# Editing an Antibody Fv Against Carboxymuconolactone Decarboxylase

## The starting design and how it sits

The target is carboxymuconolactone decarboxylase, and the binder is an antibody Fv. Every structure and every outcome below was computed; nothing here was measured in a binding experiment.

Target sequence: MKSTLNTFQTEAPDVAKAFDNLVEALKSTTGLDAKTKQLIYISMKASTGDSTSVFFHVKMAKKLGATREEIKDTILITLTVCGLKGVSSCLQTALDAYDND

Starting design: VH: QVQLPESGPRLVKPSETLSLTCSVSGESISNSKYAWTWIRQHPGKGLEWIGNIDHSGSTDYSPSLKTRLTISIDTSKNQFYLRLNSATAADTAVYYCARAKLLILDKRSYTFWLDVWGQGTTVTVSS VL: DIVMTQSPLSLPVTPGEPASISCRSSQSLKYKPGIHLLDWYLQKPGQSPQLLIYLAQLQASGVPDRFSGSGSGTYFTLKISRVEAEDVGVYYCMQTFQDPPTFGQGTKVEIK

Folding the sequences together gives this model.
Amino acid sequence: MKSTLNTFQTEAPDVAKAFDNLVEALKSTTGLDAKTKQLIYISMKASTGDSTSVFFHVKMAKKLGATREEIKDTILITLTVCGLKGVSSCLQTALDAYDND
Amino acid sequence: QVQLPESGPRLVKPSETLSLTCSVSGESISNSKYAWTWIRQHPGKGLEWIGNIDHSGSTDYSPSLKTRLTISIDTSKNQFYLRLNSATAADTAVYYCARAKLLILDKRSYTFWLDVWGQGTTVTVSS
Amino acid sequence: DIVMTQSPLSLPVTPGEPASISCRSSQSLKYKPGIHLLDWYLQKPGQSPQLLIYLAQLQASGVPDRFSGSGSGTYFTLKISRVEAEDVGVYYCMQTFQDPPTFGQGTKVEIK
Repeated sequence: MKSTLNTFQTEAPDVAKAFDNLVEALKSTTGLDAKTKQLIYISMKASTGDSTSVFFHVKMAKKLGATREEIKDTILITLTVCGLKGVSSCLQTALDAYDND
Repeated sequence: QVQLPESGPRLVKPSETLSLTCSVSGESISNSKYAWTWIRQHPGKGLEWIGNIDHSGSTDYSPSLKTRLTISIDTSKNQFYLRLNSATAADTAVYYCARAKLLILDKRSYTFWLDVWGQGTTVTVSS
Repeated sequence: DIVMTQSPLSLPVTPGEPASISCRSSQSLKYKPGIHLLDWYLQKPGQSPQLLIYLAQLQASGVPDRFSGSGSGTYFTLKISRVEAEDVGVYYCMQTFQDPPTFGQGTKVEIK
């Protein structure tokens, strides 16, 4: 295993803390239910090719009742935004995260 | 069903090499989704990570053991191994092998969790 | 090295009651928003450890819903909503944020 250094947290702890507070505030908004927030977040992360975030949030979405077809569609709609980047980086990861405990 | 029995001598004399084998069944040791881990449990000191090895032979070692430690893999036998040179009484422990499910974080780093464990083997370092 | 400190070290329980174990790290274990590199293991008497929770809050395969993990940054909690007799053993947290990975000292859960 390689060590994971989080340069952001170590070099800018006050900014990292402010970002954490923003994230917490966003979790408390009520315009969307928790499952819908997860699916939207998965799609945004897939569009950037962030497969680690996709893995984690697919697990969270499944806990909240998302179906395999909902996860697949969430990745597929990124085709209209980023071409193949989301699918190539994240579709297998998303389906594996859903299918495997 | 994945199983990870550990084997090797249970008594090791001081200054000799502690050597253990983990035999993997039910899963290919070459599967790139996993790395293979040694953990030890000291009486009264709890659990200690020793190191990981992946299918390509790439290793990560505990810094405190690194100068005495070799972990190796033989994909044809579906086994991986622990060698710890210059054993002392402090190396007395239960040794576990485990399967590490990998999550790649970026090109040069990963995280993992130990989703399958062997049953453990006690090694005593004593005259 | 990141030091992992568990509390309590010993936890007597009555079956049917809730239980809570905490784990503190000497440094943040946050990789990304919502993602913390901390896992929980249970070692039942006479057995090897088994994975309960990974990435702070995801249940491993076959783990009952009564086990849940939470926390962020440097403070993490494992909760058992209704303890059962088979839940006795030693619970360990483990961080994989920084080399070397390190474990907490363990929390022994036993029936009182």

Residues are numbered sequentially along each chain shown. The prefixes H: and L: mark the binder's heavy and light chains; residues without a prefix belong to the target.

In the starting model, the binder sat over target helices and the flexible N-terminal loop. Phe55 and Phe56 formed a greasy centre. H:Leu103 and H:Trp113 from CDR-H3, with L:Tyr54 from the framework, packed on Phe55, while L:Ile35 (CDR-L1) and L:Leu55, L:Gln57 and L:Leu58 (CDR-L2) packed on Phe56. Around that centre lay charge: L:Lys30 and L:Lys32 in CDR-L1 formed salt bridges with Asp20 and Asp50. H:Tyr110, H:Asp60 and L:Asp99 met the loop at Met1 to Ser3.

Each design below was compared with the incumbent, the best design so far.

## H:F112Y

The edit H:F112Y, in CDR-H3, gave a design level with the incumbent by the score, and the incumbent stayed. H:Phe112 had only grazed Met1, and H:Tyr112 made no lasting contact with the target. The edit added a hydroxyl to a ring that was doing little at the interface, which probably explains the small effect.

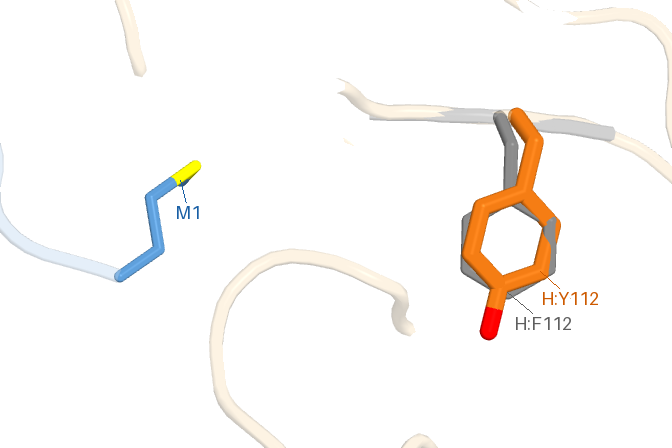
Close-up of H:F112Y near Met1, with the old side chain in gray, the new one in orange and the target residue in blue. Dashes in these pictures mark polar contacts in a single prediction; the description keeps to bonds found in a majority of the models.

## H:L105F with L:L58A

Pairing H:L105F in CDR-H3 with L:L58A in CDR-L2 gave a far poorer predicted binder, and neither edit was kept. H:Leu105 had touched Thr52 only lightly, whereas L:Leu58 had packed on Phe56, Lys59 and Met60. The new model settled on no reliable arrangement, so its contacts cannot be read. Alanine's smaller side chain offers less greasy surface to Phe56, a possible contributor, but the two edits were not separated.

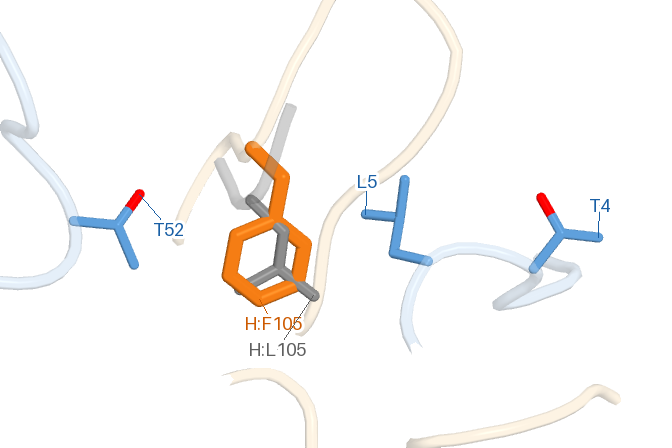
Close-up of H:L105F, with target residues Thr4, Leu5 and Thr52.

## H:Y110E with L:P33W, L:L55P and L:L58Y

This design combined H:Y110E in CDR-H3, L:P33W in CDR-L1, and L:L55P and L:L58Y in CDR-L2. It was far inferior by the score, and the incumbent was retained. Before the edits, H:Tyr110 packed on Met1 and hydrogen-bonded to its backbone, L:Pro33 packed on Phe19 and Val23, and both leucines packed on Phe56. Again the binding arrangement was too uncertain to interpret. Four simultaneous changes, several at working contacts, leave the blame unassigned.

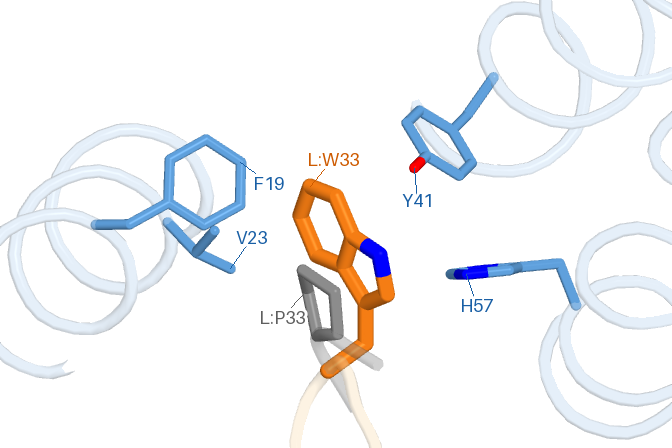
Close-up of L:P33W, with target residues Phe19, Val23, Tyr41 and His57.

## H:Y110F with L:G34F

Together, H:Y110F in CDR-H3 and L:G34F in CDR-L1 were predicted to bind far more tightly, and this design became the incumbent. L:Gly34 had barely met Phe56; L:Phe34 packed on Val23, Lys27, Tyr41, Phe56 and His57. H:Phe110 gave up the tyrosine's contacts with Met1, while its backbone hydrogen-bonded to Lys2. The new aromatic surface at L:34 is a likely source of the gain, though the pair was not tested apart.

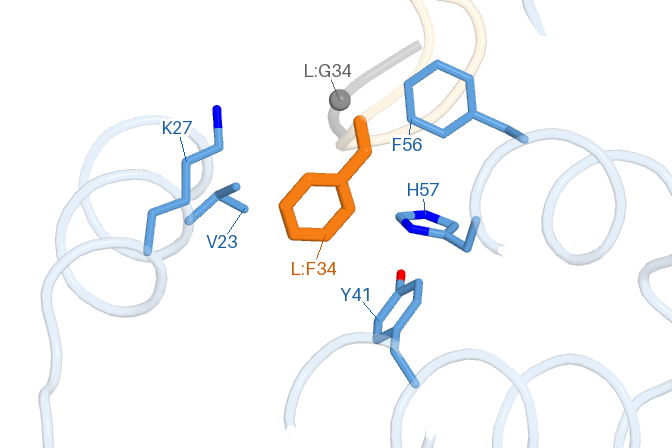
Close-up of L:G34F, with target residues Val23, Lys27, Tyr41, Phe56 and His57.

## H:W113V

The single edit H:W113V, in CDR-H3, was expected to reduce affinity greatly, so tryptophan stayed. H:Trp113 had packed on Phe55; H:Val113 made no lasting contact with the target. The binder also shifted in the model, and H:Leu103 lost its own packing on Phe55. Valine is smaller and has no aromatic ring, so it probably could not replace the tryptophan's surface against Phe55.

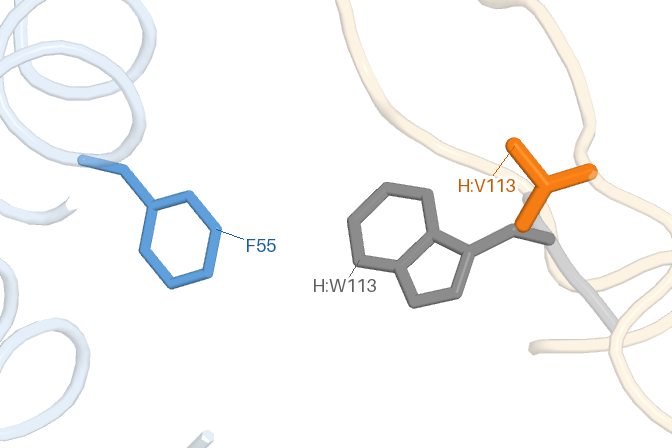
Close-up of H:W113V, with target residue Phe55.

## H:L103F with H:F110L

Two CDR-H3 edits, H:L103F and H:F110L, left the predicted ranking about where it was, and the incumbent remained. H:Phe103 packed on Thr52 and Phe55, just as leucine had. H:Leu110 kept the backbone hydrogen bond to Lys2, a contact that does not directly involve the side chain. H:Trp113 and L:Tyr54 lost their packing on Phe55, yet the score hardly moved; the contacts do not explain why.

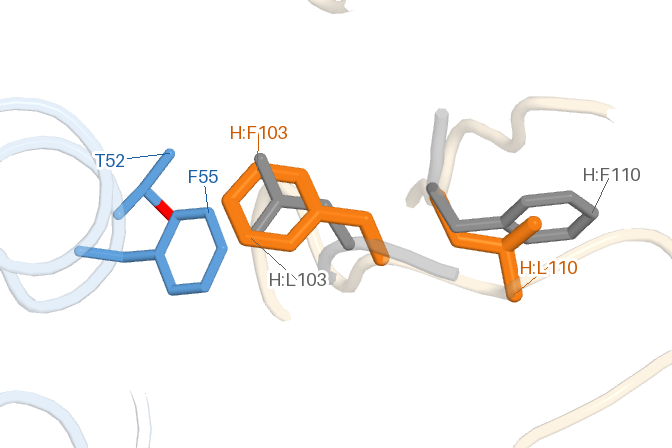
Close-up of H:L103F and H:F110L, with target residues Thr52 and Phe55.

## H:L105M

With H:L105M, in CDR-H3, the design was neither a better nor a poorer predicted binder, and leucine was kept. H:Leu105 packed on Lys2 in the incumbent; H:Met105 instead brushed Thr52. Both side chains are hydrophobic and similar in size, which fits the flat result.

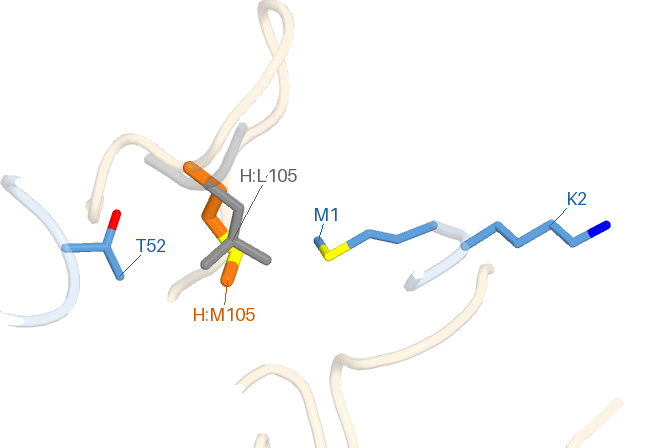
Close-up of H:L105M, with target residues Met1, Lys2 and Thr52.

## L:I35T with L:Y54W

The pair L:I35T in CDR-L1 and L:Y54W in the framework was predicted to bind more weakly, and the incumbent stood. L:Thr35 kept its packing on Phe56 but lost Thr52. L:Trp54 still packed on Phe55 and added Lys59. Elsewhere, H:Trp113 lost Phe55 and L:Lys30 lost Leu5. Threonine is more polar than isoleucine and may suit this greasy patch less well, but the design cannot show which edit did the harm.

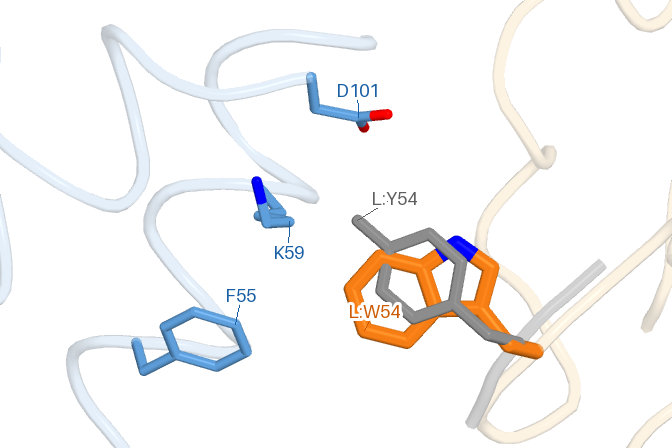
Close-up of L:Y54W, with target residues Phe55, Lys59 and Asp101.

## L:Y31F with L:K32R

Changing two neighbours in CDR-L1, L:Y31F and L:K32R, brought no real change in predicted affinity; neither was carried forward. L:Tyr31 had packed along Lys2, Ser3, Thr4 and Thr52, but L:Phe31 kept only Thr52. L:Arg32 preserved the salt bridge with Asp50 and gained a hydrogen bond to Thr4, while sitting near the like-charged Lys45. Keeping a positive charge opposite Asp50 may have helped hold the score steady.

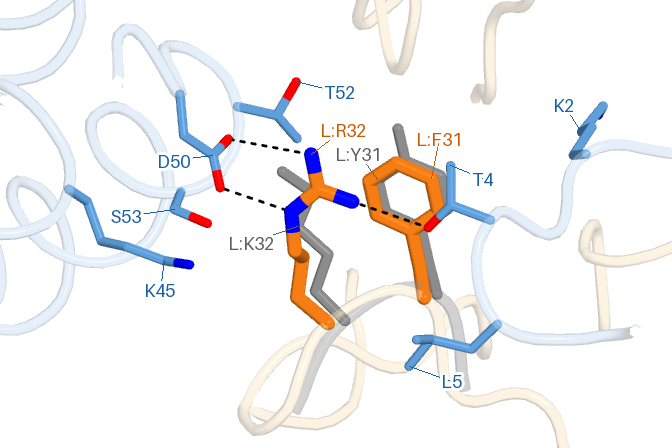
Close-up of L:Y31F and L:K32R, with target residues Lys2, Thr4, Leu5, Lys45, Asp50, Thr52 and Ser53.

## L:Y31L

Alone, L:Y31L in CDR-L1 was on a par with the incumbent by the score, and tyrosine stayed for the time being. The tyrosine's packing on Lys2, Ser3, Thr4 and Thr52 disappeared, and the backbone hydrogen bond moved from Thr4 to Ser3. L:Lys32 now packed on Thr52, which may have made up part of the loss.

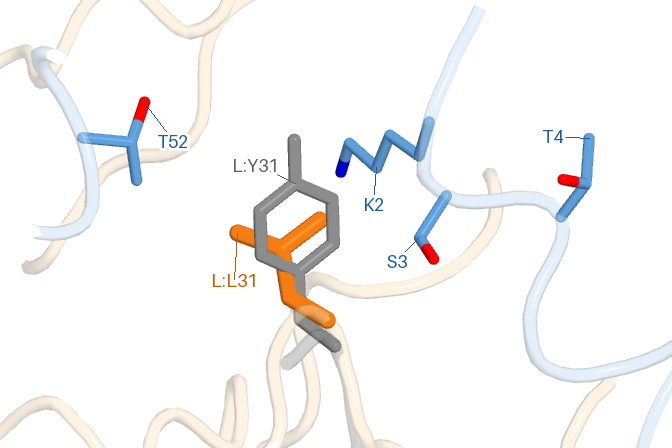
Close-up of L:Y31L, with target residues Lys2, Ser3, Thr4 and Thr52.

## L:L37M

The edit L:L37M, also in CDR-L1, was expected to leave affinity essentially unchanged, and the incumbent kept its leucine. Both side chains packed on Lys2. One flexible hydrophobic group had replaced another, so a flat result is unsurprising.

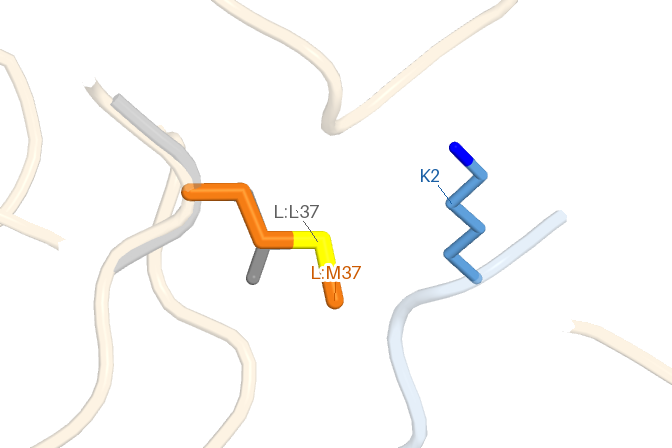
Close-up of L:L37M, with target residue Lys2.

## H:W113Y with L:I35Q, L:S61H and L:T96R

This design joined H:W113Y in CDR-H3, L:I35Q in CDR-L1, L:S61H in CDR-L2 and L:T96R in CDR-L3. It was a poorer predicted binder, and none of the four was adopted. H:Tyr113 lost the packing on Phe55, L:Gln35 kept Phe56 but lost Thr52, and L:Arg96 lost a backbone hydrogen bond to Lys2. L:His61 still packed on Asp101. The smaller ring at H:113 may have failed to fill the tryptophan's place, but the edits were not separated.

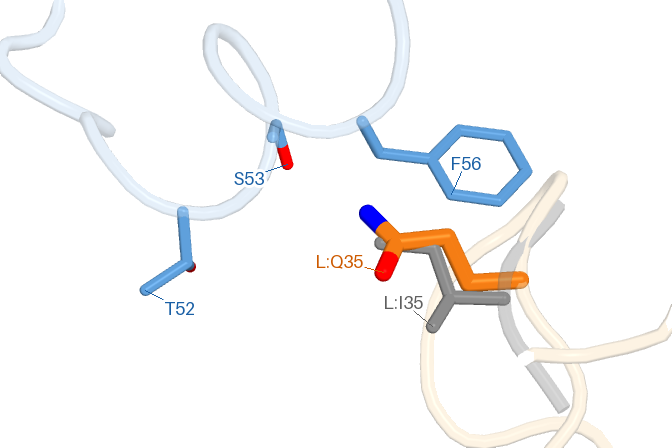
Close-up of L:I35Q, with target residues Thr52, Ser53 and Phe56.

## L:S28D with L:Y31L, L:F97R and L:Q98E

Four light-chain edits, L:S28D and L:Y31L in CDR-L1 with L:F97R and L:Q98E in CDR-L3, made a design superior by the score, which became the new incumbent. L:Asp28 packed on and hydrogen-bonded to Gln9, despite lying near the like-charged Asp20. L:Phe97 had only packed on Ser3; L:Arg97 also hydrogen-bonded to Ser3, Asn6 and Gln9. L:Glu98 hydrogen-bonded to Asn6. More polar side chains probably suited this polar stretch, though no single edit can claim the gain. L:Y31L had been neutral by itself.

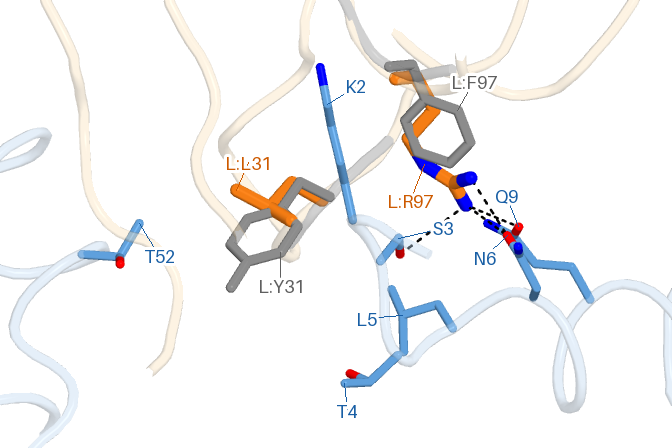
Close-up of L:Y31L and L:F97R, with target residues Lys2, Ser3, Thr4, Leu5, Asn6, Gln9 and Thr52.

## H:L103F

Tested by itself on the newer incumbent, H:L103F in CDR-H3 was inferior by the score, and leucine was retained. H:Phe103 packed on both Thr52 and Phe55, where leucine had packed on Phe55 alone, but H:Trp113 lost its packing on Phe55. The bulkier ring may have disturbed its neighbour. That is not a full explanation: the same loss accompanied the earlier, neutral pairing with H:F110L.

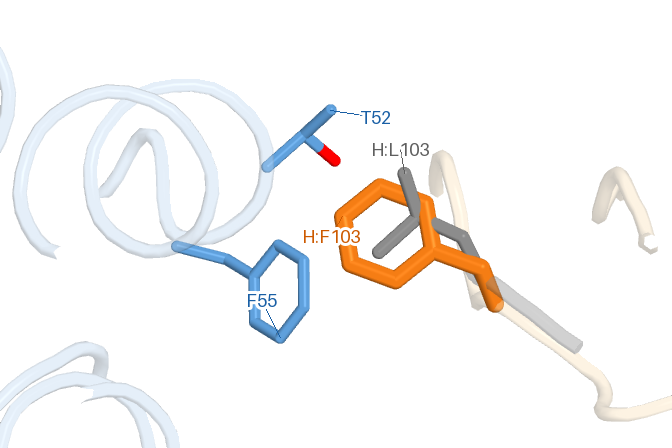
Close-up of H:L103F, with target residues Thr52 and Phe55.

## L:R97Q

The single edit L:R97Q, in CDR-L3, was predicted to bind more tightly, and it replaced the incumbent. L:Arg97 had hydrogen-bonded to Ser3, Asn6 and Gln9. L:Gln97 let go of Asn6 and Gln9, but packed on Met1 and Ser3, hydrogen-bonded to the backbone of Ser3, and formed a backbone-to-backbone hydrogen bond with Lys2. Glutamine stays polar without placing a positive charge near Lys2, a plausible advantage.

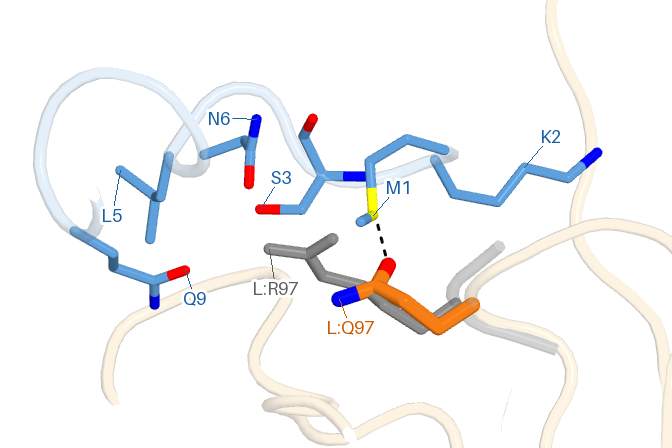
Close-up of L:R97Q, with target residues Met1, Lys2, Ser3, Leu5, Asn6 and Gln9.

## The final design

The overall best was this last design, a far better predicted binder than the start. It carried H:Y110F, L:S28D, L:Y31L, L:G34F, L:F97Q and L:Q98E.

Final design: VH: QVQLPESGPRLVKPSETLSLTCSVSGESISNSKYAWTWIRQHPGKGLEWIGNIDHSGSTDYSPSLKTRLTISIDTSKNQFYLRLNSATAADTAVYYCARAKLLILDKRSFTFWLDVWGQGTTVTVSS VL: DIVMTQSPLSLPVTPGEPASISCRSSQDLKLKPFIHLLDWYLQKPGQSPQLLIYLAQLQASGVPDRFSGSGSGTYFTLKISRVEAEDVGVYYCMQTQEDPPTFGQGTKVEIK

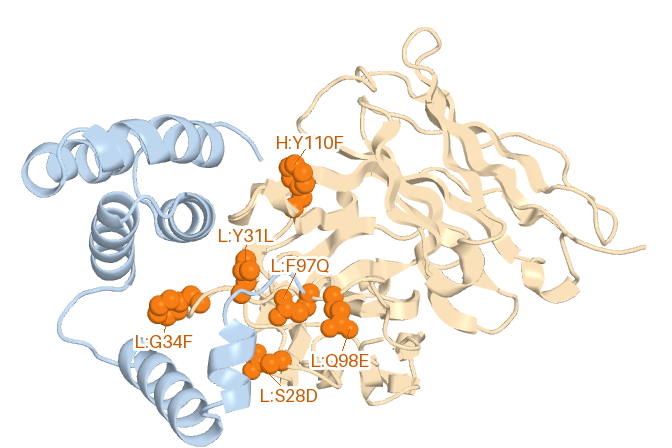
The whole final complex, with the target in pale blue, the binder in pale orange and the side chains that differ from the start as orange spheres.

## What this target wants from a binder

The predictions favor a broad hydrophobic surface over Phe55 and Phe56. At H:113 they favor tryptophan: valine alone was far worse, and tyrosine appeared in a weaker group. Leucine is the safer choice at H:103, since phenylalanine was worse alone and neutral in a pair. Leucine at L:58 and isoleucine at L:35 also look worth keeping, although their replacements were only tested alongside other edits. Phenylalanine at L:34 reached a wide patch from Val23 to His57 and arrived with the largest gain, shared with H:Y110F.

Around that centre, the predictions favor matched charge and polarity. Lysine at L:30 faced Asp20 and was never varied; at L:32, lysine or arginine could pair with Asp50. Against the N-terminal loop, L:97 favored a polar side chain, with glutamine better than arginine in a direct comparison. Aspartate at L:28 and glutamate at L:98 came with a gain but remain unproven individually.

Some positions were forgiving: H:112, H:105 and L:37 accepted close relatives, and L:31 accepted leucine. What to avoid is shrinking H:113, crowding H:103, or changing several of the residues around Phe56 at once.